# Fitting an antibody to Modifier of suppressor tRNAs

This site on Modifier of suppressor tRNAs poses a mixed chemical problem. Aromatic rings lie among charges of both signs, a strand and the end of a helix. An antibody must cover the greasy parts while compensating polar groups for the water they lose.

Target sequence: MYDVKRVIEICEEAYEKVEVVDMGNYTKIKTFYTKVCFFDEPCEMVCEYIVGVMESGIVVTRFKDKRMMVFKTIEEFSYWVGA

Starting antibody Fv: VH: QVQLVQSGAEVKKPGSSVKVSCKASGGLHPRDAISWVRQAPGQGLEWMGWIYLDDGNTNYAQKFQGRVIITADESSNTAYMELNSLKSEDTAVYYCAKTRNNLLLLLLNPNAKLREIWGQGTMVTVSS VL: DIVLTQTPLSLPVSLGDQASISCRSSQSLLSKYGVTLLHWYLQKPGQSPKLLIYKVSNRASGVPDRFSGSGSGTDFTLKISRVEAEDLGVYFCSQNLLYRPRTFGAGTKLELK

Backbone model:
């Protein structure tokens, strides 16, 4: 029942913008959100993930530092990423 | 069920340190902030400080500046609060609280909800 | 630091009464983005605090309609239209201005007469 389309939809609900690149065996997802930065000005934050959907769950690797996170269900993923 | 689980009660001597852990079963996210709040017996809530996980910035209440260290380890989904140079007046229940802090989304989206959960508390008793 | 002053500190009630709790801030809580991050918490005996109202007037998930929040600037009010036994405990207001130290009011104990 898990597919990458639902993962992308959840990210789109949680973030202002996402950019998705299909790599075949995995998907690259850039997430964009805004926070208040120095001098109380908004600034854009970008975080890029490599996402694979497998029988064991949703494997998310943060591109910057290769930290891997595994979510056994779509509900766990949705809770983690949600606004 | 998502929850924050804190380490067990501790009894400490004056002058020592305590480090309380707070594990998030739903995970830690860069958009999370972890606050530490204490409550002396029969007293109100006293905010000690917070850490914002996106950039690791900490902010401590002036009363605790220089004595408190708040850290987080995303790989273990655990935040920590260390309080040094303990005194008897530090006897309290120490709470962690996790807030999903996408502040601009909260400000600009009327449907955005504040997501905040609290740990069960950790009793720290400081006595000689 | 922003000081929050709650009144009253103790509020004896009978079940079914309306209750009203005030929180006043030492400075305006209106952010430059036009939003006020003033929150209310309920701590029942022996429990950790739980979020009740956020952003002045928004009920947290599972909070009954009898709870309402209002106010602006420096003056805020929490109302309970009909107090039930499960509402007894200590109510705290809290502010969280962007990147500033978070503070709490001293609490208002809602208790039976």
């Amino acid at each position: 029942m898990y597919d990458v389309k639902r993962v992308i939809e959840i990210c789109e609900e949680a973030y202002e913008k996402v950019e998705v690149v299909d790599m075949g065996n995995y998907t690259k997802i850039k997430t964009f959100y805004t926070k208040v930065c120095f001098f109380d000005e908004p600034c854009e934050m970008v975080c890029e993930y490599i996402v694979g959907v497998m029988e064991s769950g949703i494997v998310v690797t943060r591109f910057k530092d290769k930290r891997m996170m595994v979510f056994k269900t779509i509900e766990e993923f949705s809770y983690w990423v949600g606004a | 069920q998502v929850q924050l689980v804190q380490s067990g009660a501790e009894v400490k001597k004056p002058g020592s340190s305590v480090k309380v852990s707070c594990k998030a079963s739903g995970g830690l996210h860069p958009r999370d902030a972890i606050s530490w709040v204490r409550q002396a017996p029969g007293q109100g809530l006293e905010w000690m400080g917070w850490i914002y996980l996106d950039d690791g910035n900490t902010n401590y209440a002036q009363k605790f500046q220089g004595r408190v260290i708040i850290t987080a380890d995303e790989s273990s989904n655990t935040a920590y609060m260390e309080l040094n140079s303990l005194k008897s007046e530090d006897t309290a229940v120490y709470y962690c609280a996790k807030t999903r802090n996408n502040l601009l989304l909260l400000l600009l989206n009327p449907n955005a909800k504040l997501r905040e959960i609290w740990g069960q508390g950790t009793m720290v008793t400081v006595s000689s | 630091d922003i000081v929050l002053t709650q009144t009253p500190l103790s509020l004896p009630v009978s079940l079914g009464d309306q209750a009203s709790i005030s929180c006043r801030s030492s400075q305006s809580l209106l952010s430059k983005y036009g939003v006020t991050l003033l929150h209310w918490y309920l701590q029942k005996p022996g429990q950790s605090p739980k979020l009740l109202i956020y952003k002045v007037s928004n009920r947290a998930s599972g909070v009954p309609d009898r709870f309402s929040g209002s106010g602006s600037g420096t003056d805020f009010t929490l109302k309970i239209s009909r107090v039930e036994a499960e509402d007894l405990g200590v109510y705290f207001c809290s502010q969280n201005l962007l990147y500033r130290p978070r503070t709490f009011g001293a609490g208002t104990k809602l208790e039976l007469k």

All structures and outcomes here are model predictions, untested by experiment. Numbering is sequential along each chain, and antibody residues are labelled heavy or light. Each candidate adds edits to the baseline, the best design so far.

## Heavy L28F and R115L

Do these edits weaken the interaction?

Result: Yes, predicted binding falls sharply, and no reliable pose emerges. In the baseline, heavy Leu28 hydrogen-bonds to target Trp80 through its backbone, which phenylalanine could also do. Heavy Arg115 bonds to the backbone of target Tyr79, Gly82 and Ala83. Leucine's side chain cannot, making it the likelier culprit.

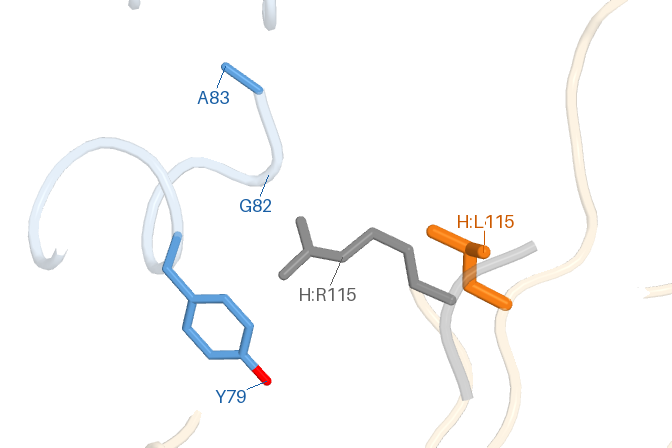
Heavy R115L near target Tyr79, Gly82 and Ala83, with the old side chain gray, the new orange and the target blue. Each close-up shows one of several predicted models, with close polar atoms joined by dashes; some don't hold up in repeat predictions, and the text doesn't count them.

## Heavy D54V and R100K

True or false: this candidate and the baseline bind about equally?

Result: False; it is predicted to bind far worse, with no dependable placement. Valine cannot reproduce heavy Asp54's salt bridge to target Lys35 or hydrogen bond to target Tyr33. Lysine keeps heavy Arg100's charge but lacks the forked tip suited to bridging the target's Trp80 and Gly82 backbone.

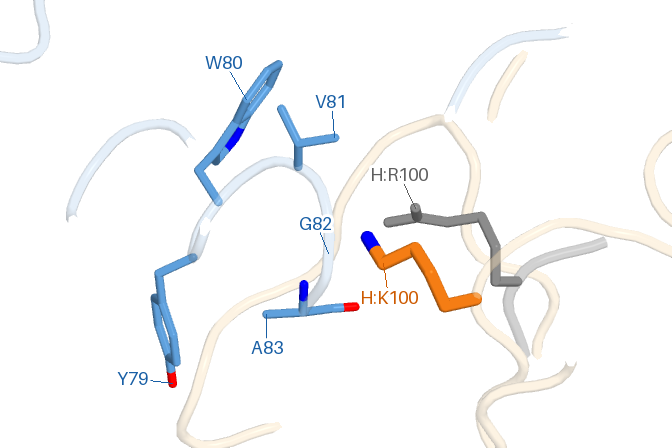
Heavy R100K beside target Tyr79 through Ala83.

## Heavy R31H and L104V

Up, down or flat: where does binding go?

Result: Far down in the prediction, leaving the pose uncertain. Heavy Arg31 reaches the backbone of target Ala14, Val81 and Gly82, while heavy Leu104 rests against target Thr34. Both replacements are shorter and may not reach.

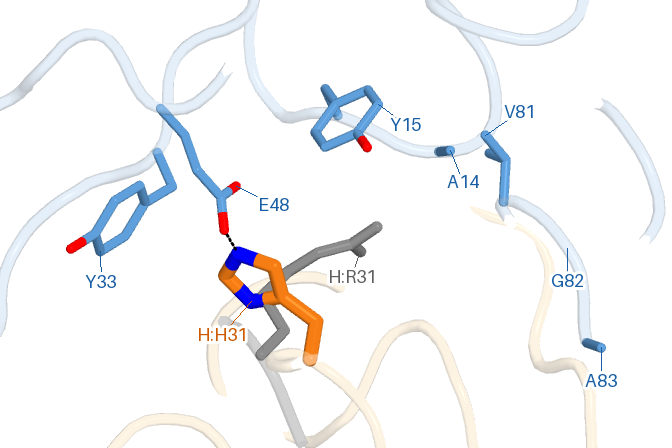
Heavy R31H with target Ala14, Tyr15, Tyr33, Val81 and Gly82.

## Heavy G26E and R115V

How would this pair fare against the baseline?

Result: Likely worse, and the model cannot settle on a pose. Heavy Gly26 only grazes target Tyr79 and Trp80. Valine, like leucine earlier, lacks heavy Arg115's hydrogen-bond donors, a plausible shared cause.

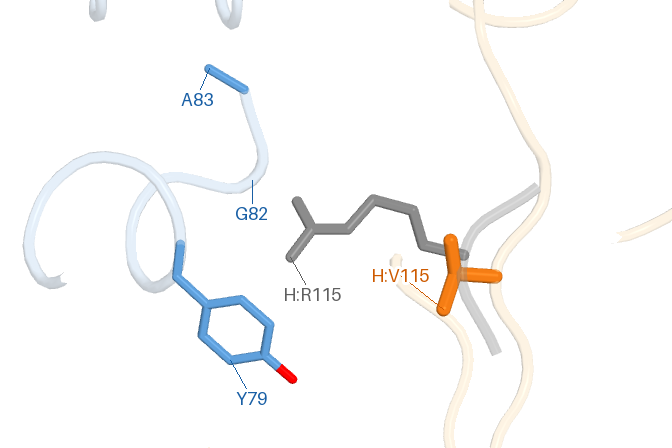
Heavy R115V near target Tyr79, Gly82 and Ala83.

## Heavy L28W and light K32R

Do these substitutions loosen the complex?

Result: Yes, modelled binding weakens, without a trustworthy pose. Light Lys32 bonds to target Asp40's backbone and pairs with Glu41. Arginine keeps that charge, and tryptophan keeps heavy Leu28's backbone, so the known contacts don't explain the loss.

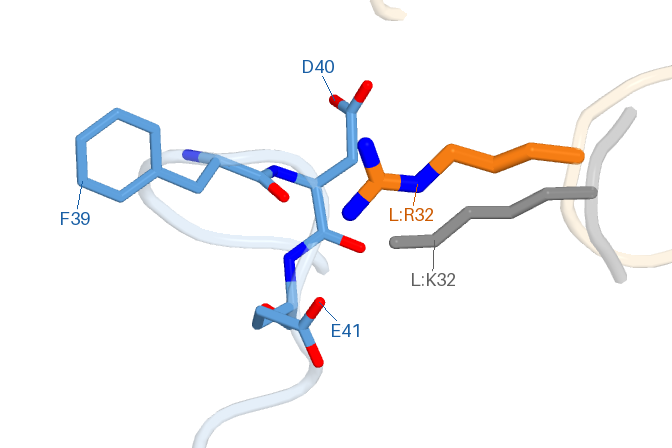
Light K32R overlaid on the baseline pose, beside target Phe39, Asp40 and Glu41.

## Heavy L105F and light L98F

True or false: these edits leave binding about the same?

Result: False; predicted binding improves, and this becomes the baseline. Heavy Leu105 only brushed target Ala14 and Ala83, whereas phenylalanine lies against target Tyr15 and Glu16. Light Phe98 keeps leucine's contact with target Val36. Heavy Asp54 and Leu104 gain packing on target Met45 and Val36, respectively.

Broader nonpolar contact probably outweighs two costs: heavy Arg31 loses its bond to target Ala14, and heavy Glu74 nears the like-charged target Asp65.

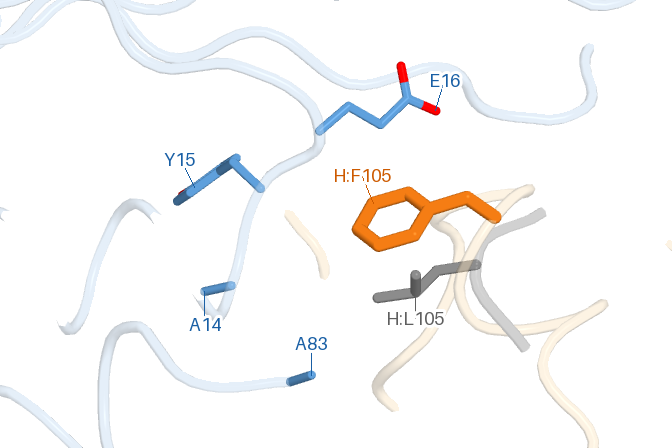
Heavy L105F with target Ala14, Tyr15, Glu16 and Ala83.

## Heavy D54G and light Y33K

Does binding rise, fall or hold?

Result: It is predicted to fall steeply, with no convincing pose. Glycine removes heavy Asp54's salt bridge to target Lys35. Light Tyr33 covers target Val36 and bonds to Asp40's backbone, and flexible lysine may be a poor substitute for its ring.

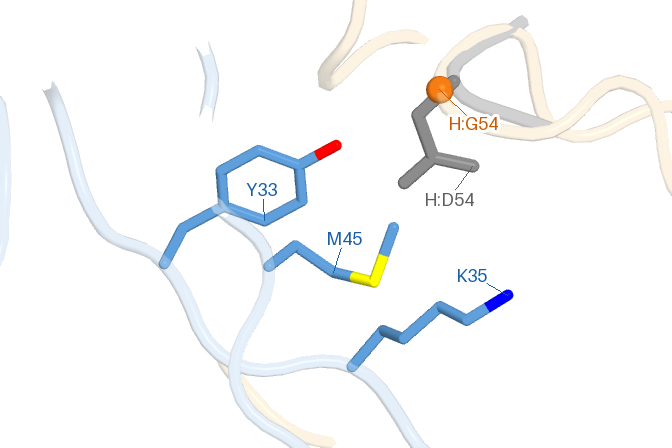
Heavy D54G beside target Tyr33, Lys35 and Met45.

## Heavy L103V and F105Y

How would a binder carrying these compare?

Result: Likely far worse, and its placement is unresolved. Valine shortens heavy Leu103, which leans on target Tyr33. Tyrosine adds a hydroxyl where heavy Phe105 meets target Tyr15 and Glu16. That group might not fit, but neither edit is tested alone.

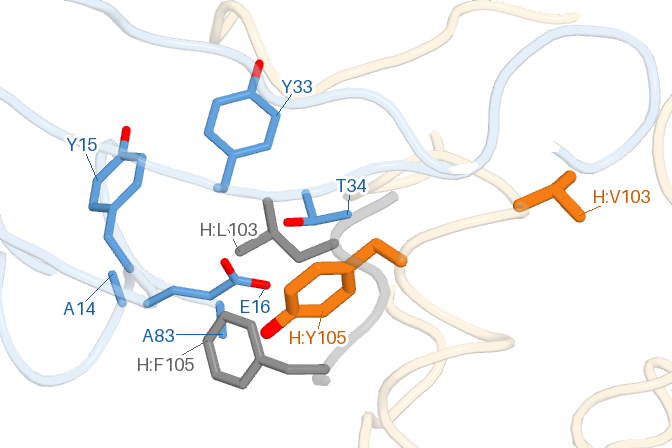
Heavy L103V and F105Y overlaid on the baseline pose, near target Tyr15, Glu16 and Tyr33.

## Heavy P30N and Y52W

Does this pair weaken the interaction?

Result: No, the modelled interaction tightens, and both edits are kept. Heavy Pro30 hardly touched the target, but asparagine hydrogen-bonds to target Tyr33 and Tyr49, its amide suiting their hydroxyls. Heavy Trp52 skims target Lys35, where tyrosine had no steady contact.

Nearby, heavy Arg31 gains bonds to target Ala14 and Tyr15 while losing Gly82, and heavy Arg100 adds one to target Val81. This richer network plausibly explains the gain.

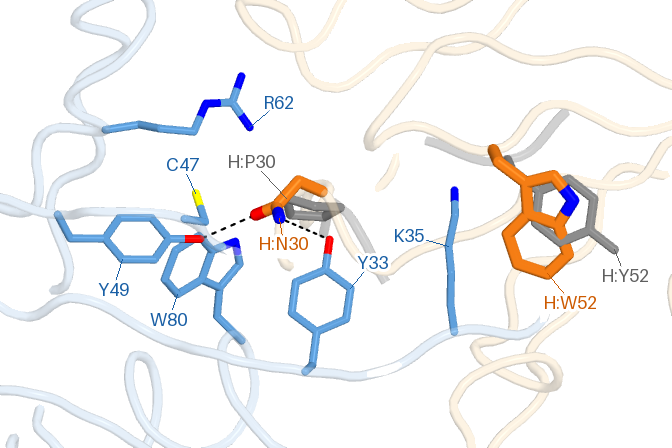
Heavy P30N and Y52W with target Tyr33, Lys35 and Tyr49.

## Heavy R100I and light F98Y

True or false: this candidate matches the baseline?

Result: False; computed binding is far weaker and the pose unreliable. Isoleucine cannot replace heavy Arg100's bonds to the backbone of target Trp80, Val81 and Gly82. Light Tyr98 also brings a hydroxyl to a nonpolar contact with target Val36.

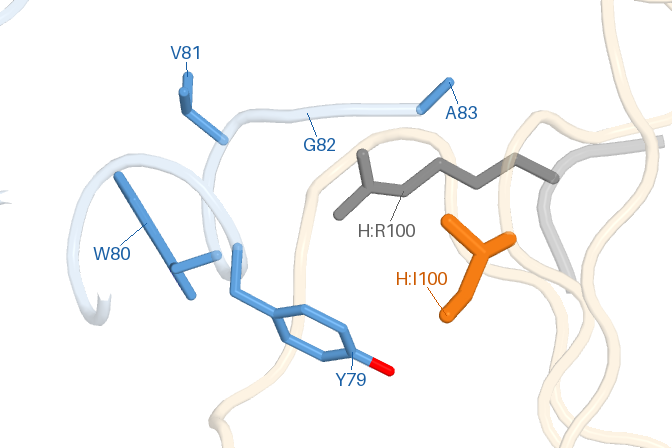
Heavy R100I overlaid on the baseline pose, beside target Tyr79 through Ala83.

## Heavy L28Y and D55E

Is binding up, down or flat?

Result: Far down, the model predicts. Heavy Glu55 retains aspartate's salt bridge to target Lys35, but the pose shifts. Heavy Tyr28 loses leucine's backbone bonds to target Arg67 and Trp80. Heavy His29 releases target Tyr15, and heavy Asn30 releases target Tyr33 and Tyr49. Either edit might be displacing this CDR-H1 loop.

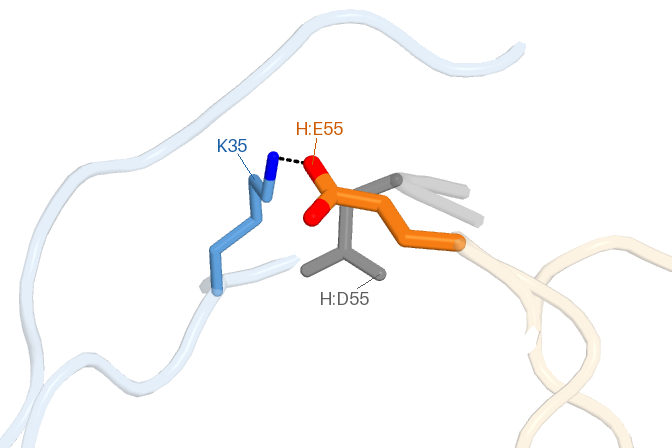
Heavy D55E beside target Lys35.

## Light Y33P and F98L

How would these edits fare?

Result: Likely far worse, with no credible pose. Both original rings contact target Val36. Leucine at light 98 worked in the starting pose, so suspicion falls on proline, which constrains the loop and removes light Tyr33's ring and hydroxyl.

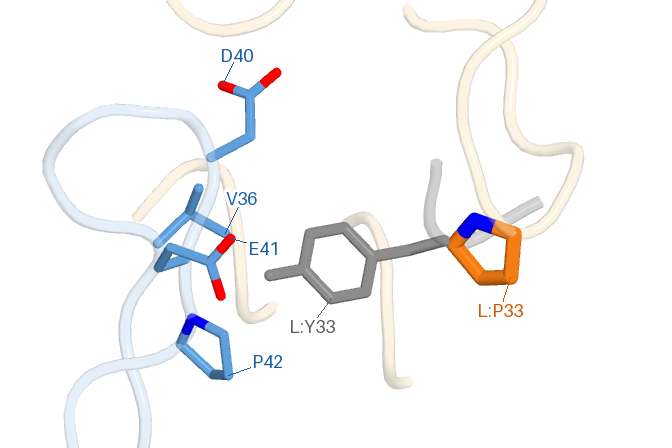
Light Y33P overlaid on the baseline pose, near target Val36 and Asp40.

## Heavy D55E and light Y33D

Do these changes weaken binding?

Result: Yes, greatly in the prediction, and the pose is indeterminate. Heavy Glu55 could still pair with target Lys35. Replacing light Tyr33 with aspartate, however, gives up a ring against target Val36 and may invite repulsion from target Asp40 and Glu41.

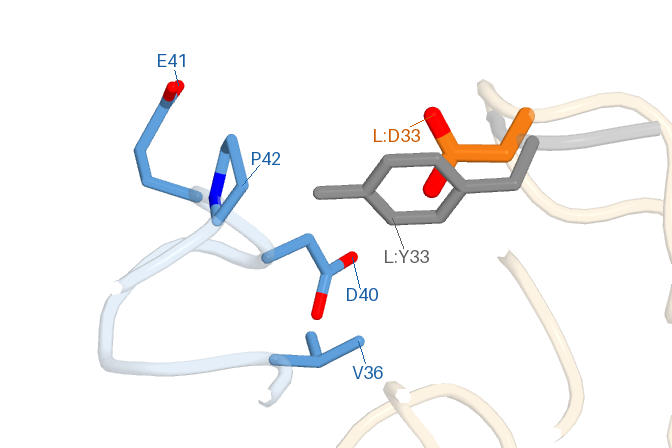
Light Y33D overlaid on the baseline pose, near target Val36, Asp40 and Glu41.

## Heavy N30P and N102D

True or false: binding stays about level?

Result: False; it is expected to be far worse. Proline forfeits heavy Asn30's bonds to target Tyr33 and Tyr49, and heavy Arg31 loses its bond to target Tyr15. Heavy Asn102's backbone pairing with target Val36 fades to a glancing touch with aspartate, suggesting that side chains can influence even backbone contacts.

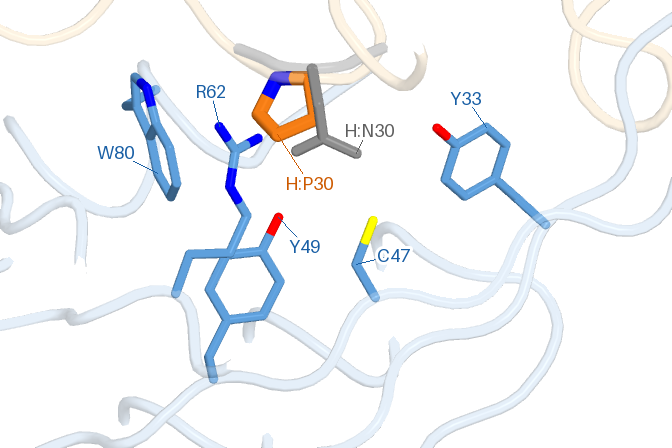
Heavy N30P with target Tyr33, Tyr49, Arg62 and Trp80.

## Heavy G26Y and L103N

Up, down or flat for this pair?

Result: Predicted flat, so the baseline stays. Heavy Tyr26 packs against target Tyr79, which glycine did not, and heavy Gln3 gains a hydrogen bond there. But heavy Val2 loses that same tyrosine, and heavy Asn103 gives up leucine's packing on target Tyr33. Gains and losses may cancel.

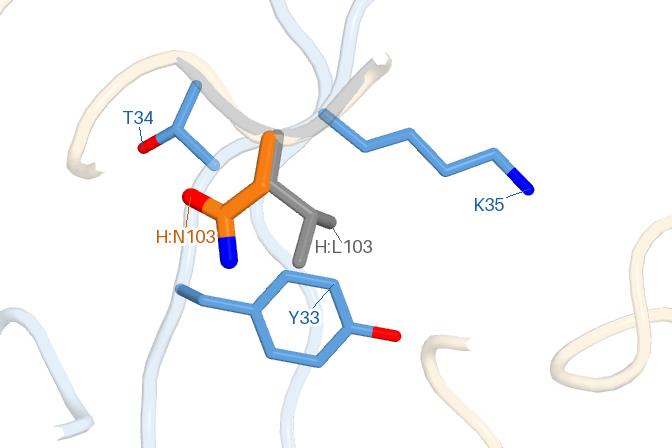
Heavy L103N beside target Tyr33, Thr34 and Lys35.

## Heavy N30P and R100S

How would this candidate stand against the baseline?

Result: Likely far worse, with no well-defined pose. Proline cannot make heavy Asn30's bonds to target Tyr33 and Tyr49. Serine is probably too short to inherit heavy Arg100's hold on the target backbone.

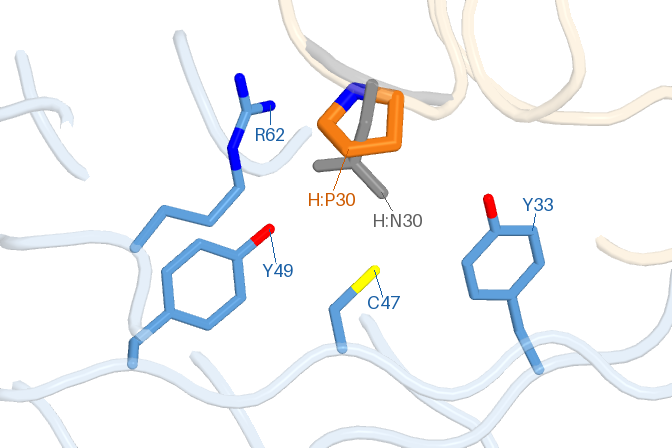
Heavy N30P near target Tyr33, Cys47, Tyr49 and Arg62.

## Heavy G27S and L28F

Do these edits weaken the interaction?

Result: No, predicted binding strengthens, and both carry forward. Heavy Gly27 only grazed target Trp80, while serine nestles against target Met69 and may steady the loop. Heavy Phe28 preserves leucine's backbone bonds to target Arg67 and Trp80. Its acceptance here supports blaming heavy R115L for the first candidate's drop, though the surroundings have changed.

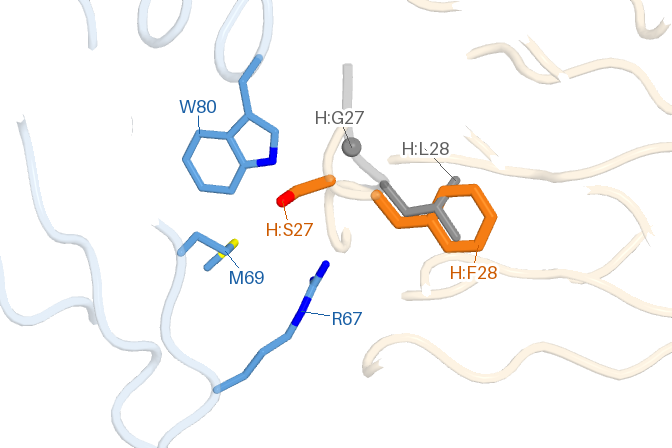
Heavy G27S and L28F with target Arg67, Met69 and Trp80.

## The resulting design

The best design carries heavy G27S, L28F, P30N, Y52W and L105F, plus light L98F. It is predicted to bind far better than the start, with moderate confidence in the modelled interface.

Final sequence: VH: QVQLVQSGAEVKKPGSSVKVSCKASGSFHNRDAISWVRQAPGQGLEWMGWIWLDDGNTNYAQKFQGRVIITADESSNTAYMELNSLKSEDTAVYYCAKTRNNLLFLLLNPNAKLREIWGQGTMVTVSS VL: DIVLTQTPLSLPVSLGDQASISCRSSQSLLSKYGVTLLHWYLQKPGQSPKLLIYKVSNRASGVPDRFSGSGSGTDFTLKISRVEAEDLGVYFCSQNLFYRPRTFGAGTKLELK

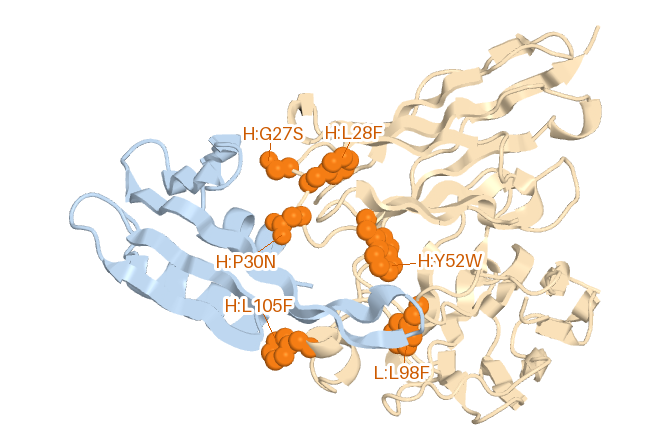
The final complex, with the target pale blue, the binder pale orange and changed side chains as orange spheres.

## What this target wants

Because edits came in pairs, individual preferences are inferences. The predictions favor long hydrogen-bond donors for the target's backbone from Tyr79 to Ala83, supplied by arginines at heavy 31, 100 and 115. They favor aspartates at heavy 54 and 55 facing target Lys35, and light Lys32 facing target Glu41.

Heavy Asn30 suits the hydroxyls of target Tyr33 and Tyr49, while heavy Phe28 and Asn102 preserve backbone contacts. Packing comes from heavy Ser27 on target Met69, heavy Trp52 on target Lys35, heavy Phe105 on target Tyr15, and light Tyr33, light Phe98 and heavy Leu104 around target Val36.

The predictions discourage replacing those arginines, stripping heavy Asp54's charge, removing light Tyr33's ring or restoring heavy Pro30. Even small changes deserve caution: candidates with tyrosine at heavy 28, heavy 105 or light 98 all have much weaker predicted binding, while phenylalanine at each belongs to the best design.